Designing a minibinder against a DUF1857 family protein

The target was a DUF1857 family protein from Undibacterium, or possibly one domain of it. Its binding site combined a helical face, where tyrosines and methionines lay among charged and polar residues, with neighbouring strands and loops.

Target sequence: MKFEHLVAINDLSNPAIPVISRAELWRGLVLRAEMPKLFIPYLDDALIEDRTEVSMQRRLRYGELVVTDTVTLTHQQHVHYDVPAQGEIPPSTMRMTIEEPQPLALFVRFVYDDHLPDSDDAEQKMMNDYRRSAYQAADVDTVSQIRQLAESGQLDGHFNG

The binder had 63 residues in four helices and began as: MTKLKERFKELNADPGASAKFIAVQQASDKEEKLRKFRRFLEAMGFSPEEVEELVEEMRELFS

The two are predicted to dock like this:
Amino acid sequence: MKFEHLVAINDLSNPAIPVISRAELWRGLVLRAEMPKLFIPYLDDALIEDRTEVSMQRRLRYGELVVTDTVTLTHQQHVHYDVPAQGEIPPSTMRMTIEEPQPLALFVRFVYDDHLPDSDDAEQKMMNDYRRSAYQAADVDTVSQIRQLAESGQLDGHFNG
Amino acid sequence: MTKLKERFKELNADPGASAKFIAVQQASDKEEKLRKFRRFLEAMGFSPEEVEELVEEMRELFS
Repeated sequence: MKFEHLVAINDLSNPAIPVISRAELWRGLVLRAEMPKLFIPYLDDALIEDRTEVSMQRRLRYGELVVTDTVTLTHQQHVHYDVPAQGEIPPSTMRMTIEEPQPLALFVRFVYDDHLPDSDDAEQKMMNDYRRSAYQAADVDTVSQIRQLAESGQLDGHFNG
Repeated sequence: MTKLKERFKELNADPGASAKFIAVQQASDKEEKLRKFRRFLEAMGFSPEEVEELVEEMRELFS
């Protein structure tokens, strides 16, 4: 099943909202992958392994629980997270895609895919609704954090990772 | 919004975190779902009190 959510970055009709560039947005999305603790308050540790310009392996720790993923980067277009099957953890993906239908009218499309068929079962639908709500809230928080980093001058493109 | 819904936001904020709940969702029956959910919450370092509250809220959703 796929969960899709489009979040506006800029609102050009609202002068109270500072405008973020595509380059700043891109650096924010990359930083989320490289330093996820800035975005995910309940993540305890992240270790980046096998880093290239277009990919990284990550080891993420939540208490005693460790999950690994592979992140791939397509410059100023999208960040793709791939969680492989591991132990009791089934495979899943998440992709963040920059969309710019007009200059500076920036959006991020979040797509979560668990590779499972849709279900008519009431329990499964309820659990899917909980997941959808959580994803949507996390996406809003991601964009809010990127905006805060941009406004504080922290998205100038020089990050250790 | 219930405590479970608020905690689901926290538990699913990243693909790695959400993968654990996908595993819970795929368990064969309600009791196995609750056992997996408990194990993941404990592994993630939730207090015993929070674990029991969240597991009980999930049990009520299945009833």

Every structure and every effect on binding described here was computed rather than measured. Each candidate was made by mutating the best binder so far, the parent sequence, and was compared with it.

The first candidate changed threonine 2 to isoleucine, phenylalanine 21 to valine and lysine 36 to arginine. Thr2 had grazed target Tyr130, Phe21 had rested on target Met127 and Arg131, and Lys36 had formed a salt bridge with target Glu88. The ranking hardly moved. Val21 kept only Arg131, the Glu88 bridge disappeared, and binder Lys33 lost its contacts, so these interactions seemed dispensable or replaceable.

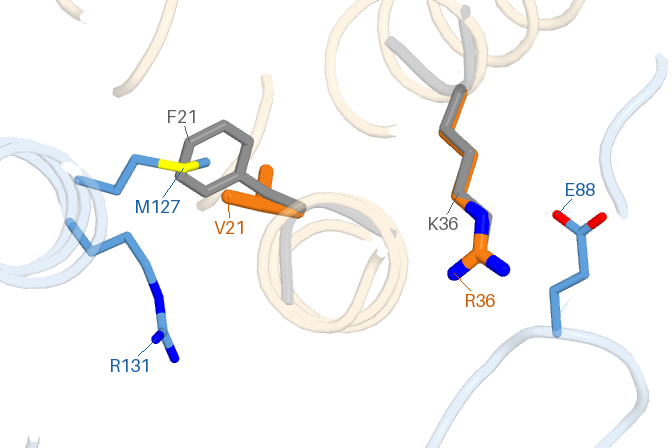
Phenylalanine 21 to valine and lysine 36 to arginine, with old side chains gray, new ones orange, and target Glu88, Met127 and Arg131 blue. Dashes in these pictures mark polar contacts in a single prediction; the text follows the consensus of the predictions, so the two can differ.

Next came threonine 2 to lysine, phenylalanine 8 to leucine and leucine 61 to methionine. All the old residues had bordered target Tyr130, Thr2 only marginally, and Leu61 on helix 4 had also touched target Met126. This candidate matched the parent sequence in silico and was not retained. Leu8 and Met61 kept the same partners, suggesting tolerance for hydrophobic exchanges.

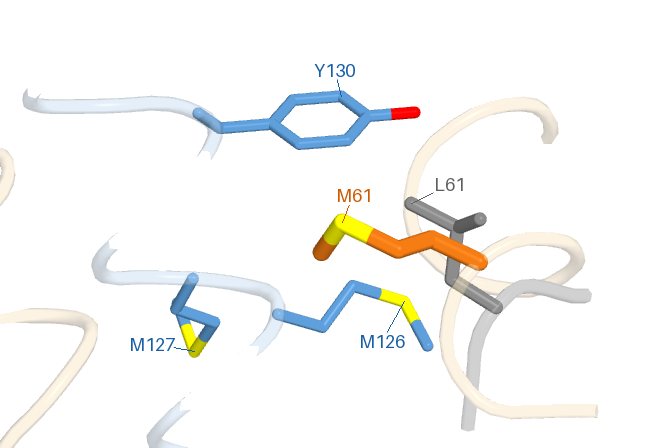
Leucine 61 to methionine, beside target Met126, Met127 and Tyr130.

On helix 3, lysine 33 to serine was paired with phenylalanine 40 to histidine. Lys33 had lain against target Met127 and formed a salt bridge with target Glu123, while Phe40 had brushed target Leu65. The pair was predicted to impair binding. Ser33 made no lasting contact, but the first candidate had shed the same interactions without penalty, so the more polar His40 may have contributed.

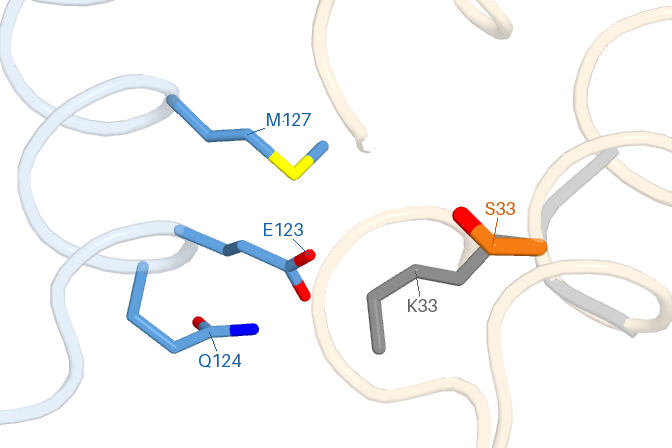
Lysine 33 to serine, with target Glu123, Gln124 and Met127.

Isoleucine 22 to histidine altered a helix 2 residue nestled against target Pro90, Asp114 and Arg131. The candidate ranked lower. His22 exchanged Arg131 for target Leu116, and a flat, polar ring probably suited this spot less than a branched hydrocarbon.

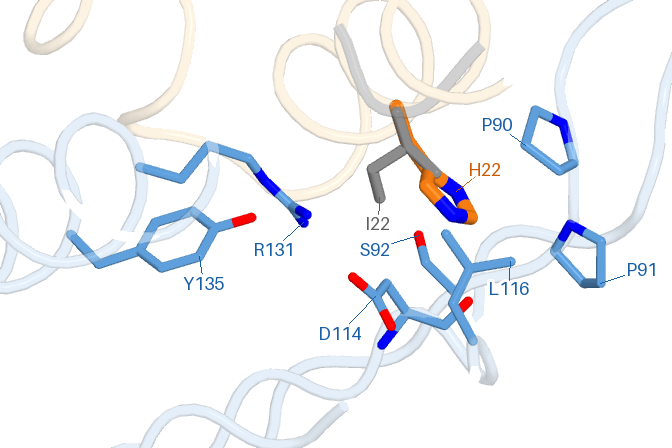
Isoleucine 22 to histidine, among target Pro90, Asp114, Leu116 and Arg131.

Another candidate combined lysine 9 to proline with glutamine 25 to methionine. Lys9 had touched target Ala137 and paired with target Asp141, while Gln25 had hydrogen-bonded to target Gln124, Asn128 and Arg131. By the model, it was less likely to bind. The salt bridge and those hydrogen bonds vanished, and proline may also have strained helix 1.

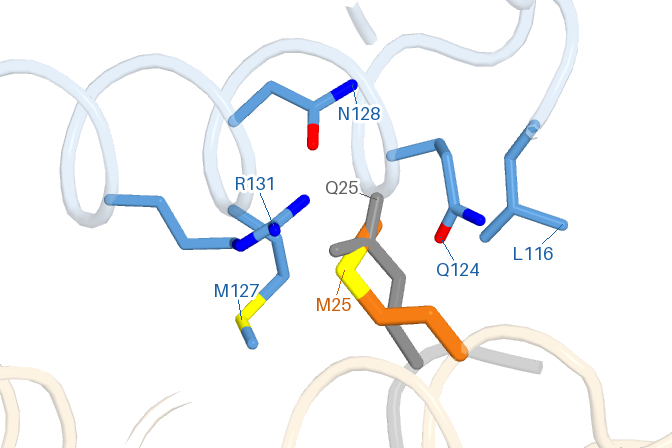
Glutamine 25 to methionine, with target Gln124, Met127, Asn128 and Arg131.

Lysine 9 to glycine was then tried with glutamate 10 to aspartate and lysine 20 to arginine. On the target, Lys9 had engaged Ala137 and Asp141, Glu10 had hydrogen-bonded to Tyr42, and Lys20 had lain against Leu65 and Ile89. The combination underperformed in silico. Arg20 bonded to the backbone of target Val66, but this apparently did not offset losing the Asp141 bridge and the Tyr42 hydrogen bond.

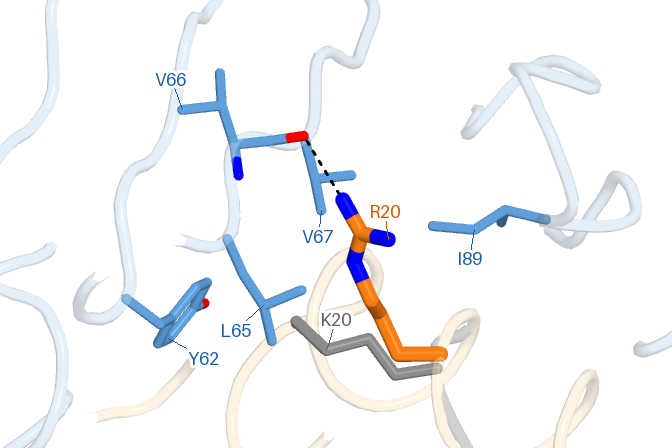
Lysine 20 to arginine, near target Leu65, Val66 and Ile89.

Alanine 13 to glycine and alanine 17 to leucine flanked the turn between helices 1 and 2. The Ala13 backbone had hydrogen-bonded to target Arg32, and Ala17 had touched target Tyr62. These mutations were predicted to improve binding, and both entered the parent sequence. Gly13 kept the backbone bond, while Leu17 reached target Tyr42 as well as Tyr62. Fuller packing against these rings was a plausible cause, although glycine may also have eased the turn.

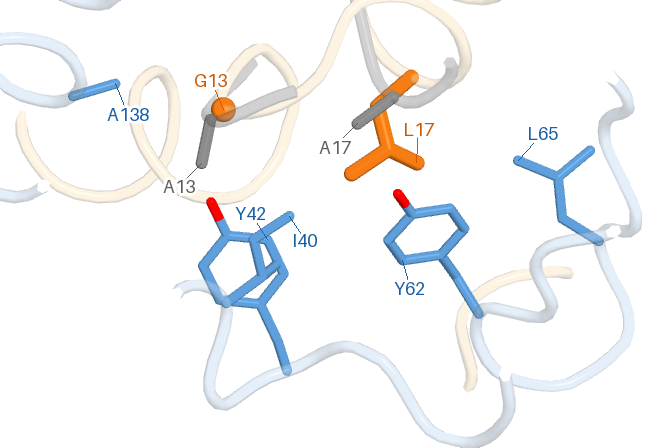
Alanine 13 to glycine and alanine 17 to leucine, with target Ile40, Tyr42 and Tyr62.

Lysine 30 to histidine changed a helix 3 residue that had leaned on target Glu123. Predicted binding stayed about the same, and the mutation was left behind. His30 added a hydrogen bond to Glu123, perhaps worth little in competition with water.

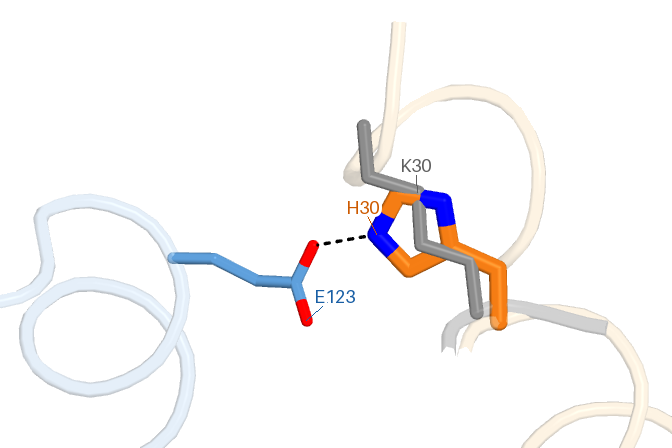
Lysine 30 to histidine, beside target Glu123.

Further along that helix, alanine 43 to arginine replaced a residue joined to target Glu64 by a hydrogen bond between backbones. The candidate ranked lower. That bond survived, while binder Ser18 lost its hydrogen bond to target Tyr135 and binder Ala19 left target Val83. The bulkier residue may have shifted the binder's seating.

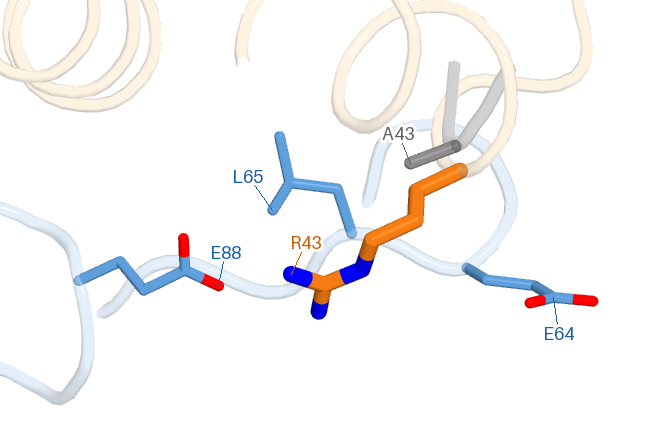
Alanine 43 to arginine, with target Glu64, Leu65 and Glu88.

On helix 1, phenylalanine 8 to methionine replaced a ring lying against target Tyr130 and Arg131. This candidate outperformed the parent sequence in silico and took its place. Met8 kept both partners, binder Lys9 settled against target Asp141, and binder Gln26 gained a hydrogen bond to target Gln124. The flexible side chain possibly let the surfaces fit more closely.

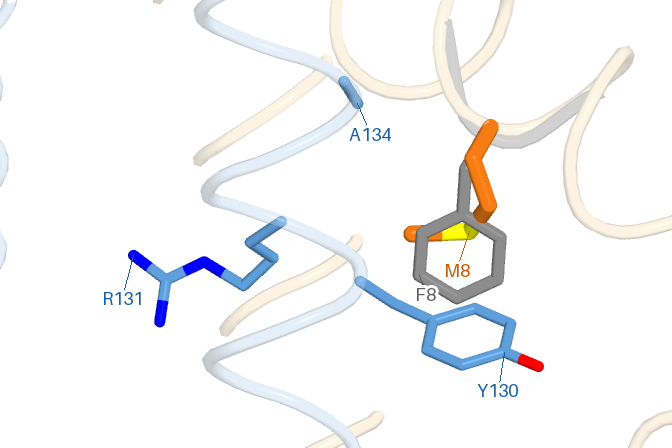
Phenylalanine 8 to methionine, near target Tyr130, Arg131 and Ala134.

Glutamate 10 to aspartate and glutamine 25 to methionine were next tried together. Glu10 had rested on target Tyr42, and Gln25 had bonded to target Gln124, Asn128 and Arg131. The model judged this candidate less likely to bind. Asp10 still touched Tyr42, but Met25 kept only a contact with target Met127. The lost polar network was the likelier cause, though neither mutation was tested alone.

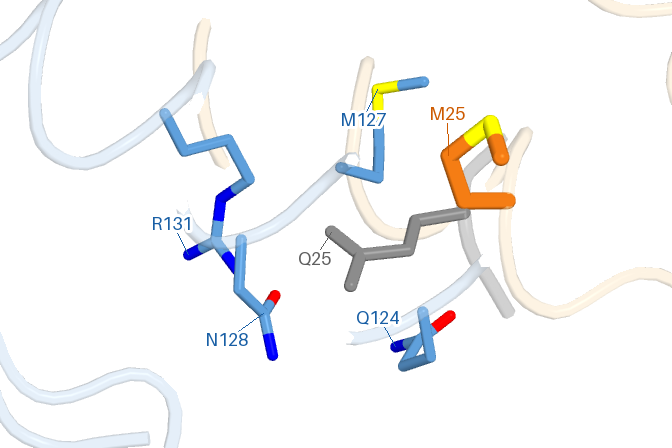
Glutamine 25 to methionine, facing target Gln124, Met127, Asn128 and Arg131.

Asparagine 12 to glutamate changed a helix 1 residue that had sat against target Tyr135. The candidate ranked far lower. Glu12 only skimmed target Ala134, and hydrogen bonds from the binder to target Tyr42 and Tyr135 were lost. A longer, charged side chain was probably hard to accommodate on this largely nonpolar patch near the acidic target Asp141.

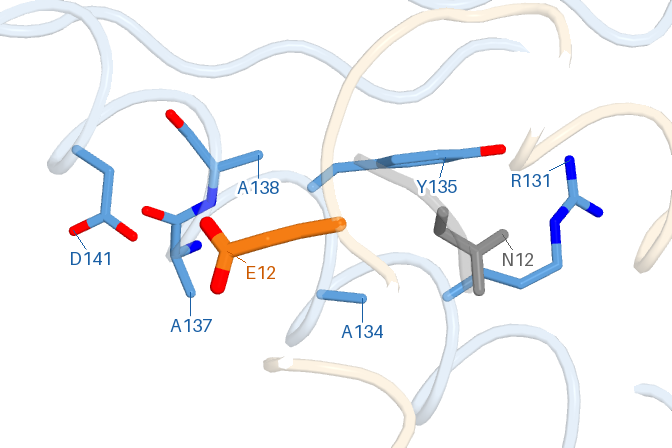
Asparagine 12 to glutamate, with target Ala134, Tyr135 and Asp141.

Early in helix 2, glycine 16 to tryptophan altered a position in faint contact with target Val67 and Val83. It was predicted to impair binding severely. Trp16 pressed against target Leu43, Leu60, Tyr62 and Val67, yet binder Gln25 and Gln26 each loosened their hold on target Gln124. The new contacts likely reflected crowding more than a good fit.

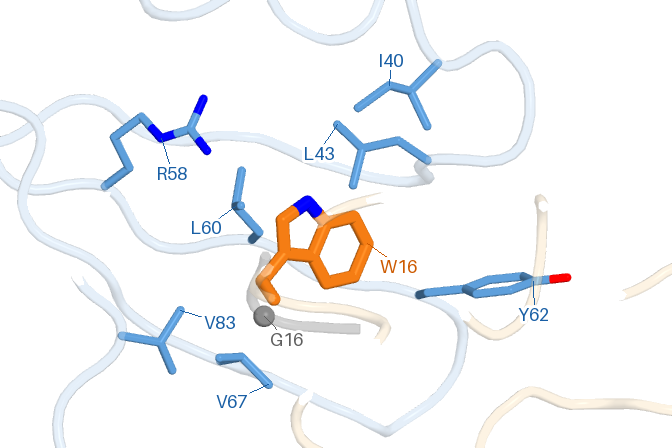
Glycine 16 to tryptophan, among target Leu43, Leu60, Tyr62 and Val67.

A further candidate carried asparagine 12 to valine, methionine 44 to arginine and phenylalanine 62 to leucine. On the target, Asn12 had touched Tyr135, Met44 had touched Tyr62, and binder Phe62 had met Glu123 and Met127. It ranked higher and became the parent sequence. The new residues kept those partners, while the backbone bond of binder Gly13 moved from target Arg32 to Tyr42. Compact, nonpolar valine may have suited the patch where glutamate had not, but no single mutation could be credited.

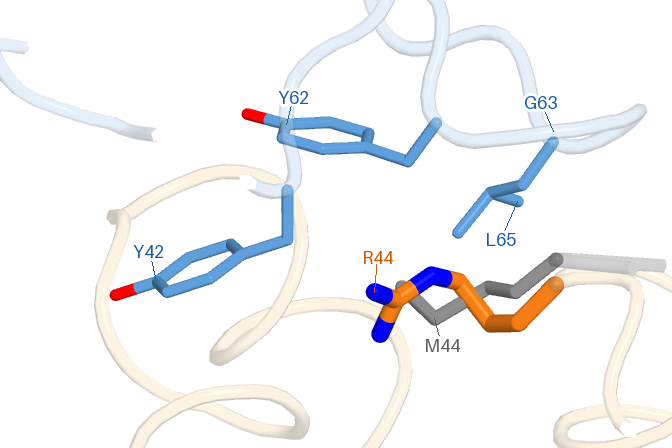
Methionine 44 to arginine, near target Tyr42, Tyr62 and Leu65.

Alanine 19 to serine added a hydroxyl to a helix 2 residue resting on target Val83. The candidate was about as likely to bind, by the model, so alanine stayed. Ser19 hydrogen-bonded to target Ser92 and the backbone of target Pro90, apparently an even trade for the nonpolar contact.

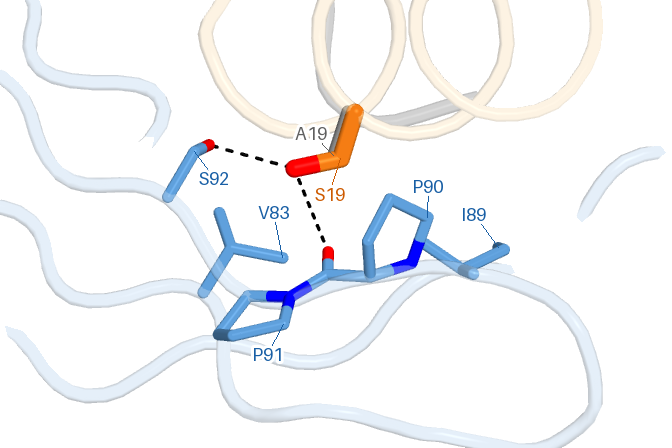
Alanine 19 to serine, with target Val83, Pro90 and Ser92.

Glutamine 26 to arginine lengthened a helix 2 side chain that had touched target Leu116. It ranked about level and was not adopted. Arg26 also reached target Pro90, a contact that seemed to add little.

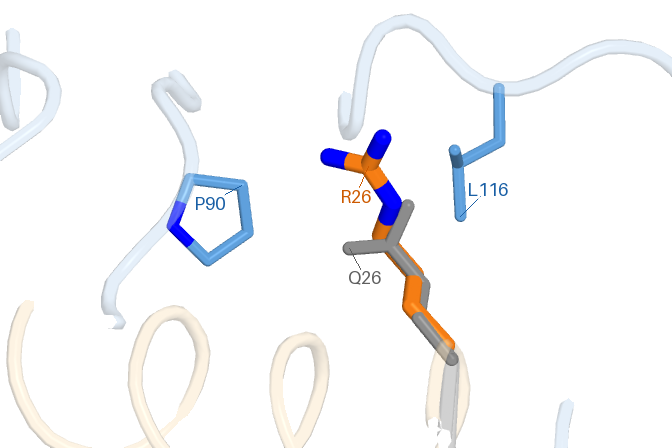
Glutamine 26 to arginine, beside target Pro90 and Leu116.

Lysine 20 to arginine was combined with phenylalanine 21 to leucine and lysine 33 to leucine. Their target partners had been Leu65 and Ile89 for Lys20, Met127 and Arg131 for Phe21, and Glu123 and Met127 for Lys33. This candidate underperformed in silico. Arg20 again bonded to the backbone of target Val66, Leu21 scarcely reached Arg131, and Leu33 lost the Glu123 salt bridge. Similar losses had been tolerated in the first candidate, so the contacts did not fully explain the result.

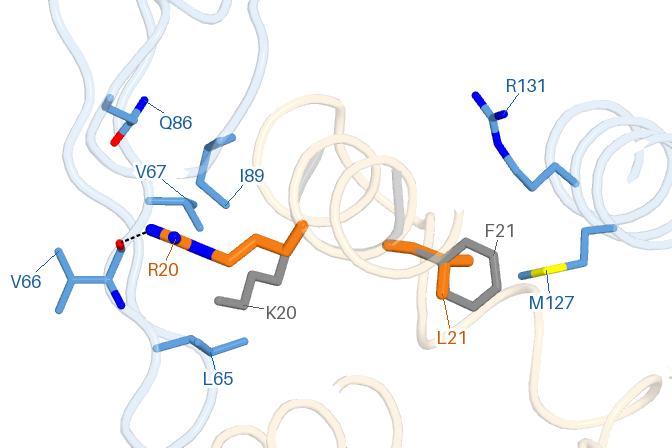
Lysine 20 to arginine and phenylalanine 21 to leucine, with target Leu65, Val66, Ile89, Met127 and Arg131.

The best design therefore carried the new residues Met8, Val12, Gly13, Leu17, Arg44 and Leu62. It ranked far higher than the starting binder, and its interface was predicted with confidence.

Final sequence: MTKLKERMKELVGDPGLSAKFIAVQQASDKEEKLRKFRRFLEARGFSPEEVEELVEEMRELLS

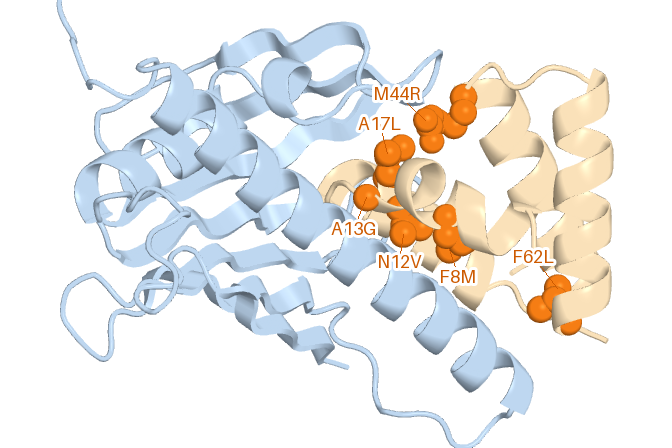
The final complex, with the target pale blue, the binder pale orange and side chains that differ from the start as orange spheres.

Overall, the predictions favored an interface carried mainly by binder helices 1 and 2, with medium-sized hydrophobic side chains against the target's tyrosines. Flexible Met8 on target Tyr130 was the only gain isolated by a single mutation. Val12 on target Tyr135 and Leu17 on target Tyr42 and Tyr62 came in favored combinations, as did binder Gly13, Arg44 and Leu62. The model also preferred branched, nonpolar Ile22 to histidine, and small residues at binder positions 16 and 43 to the bulky ones tried.

Around this core, the predictions favored keeping binder Lys9 opposite target Asp141 and the amide of binder Gln25 among target Gln124, Asn128 and Arg131, along with binder Glu10, Lys20 and Lys33, although all of that evidence came from combined mutations. They weighed most heavily against glutamate at binder position 12 and tryptophan at 16, and gave no clear reward for new contacts at 19, 26 or 30.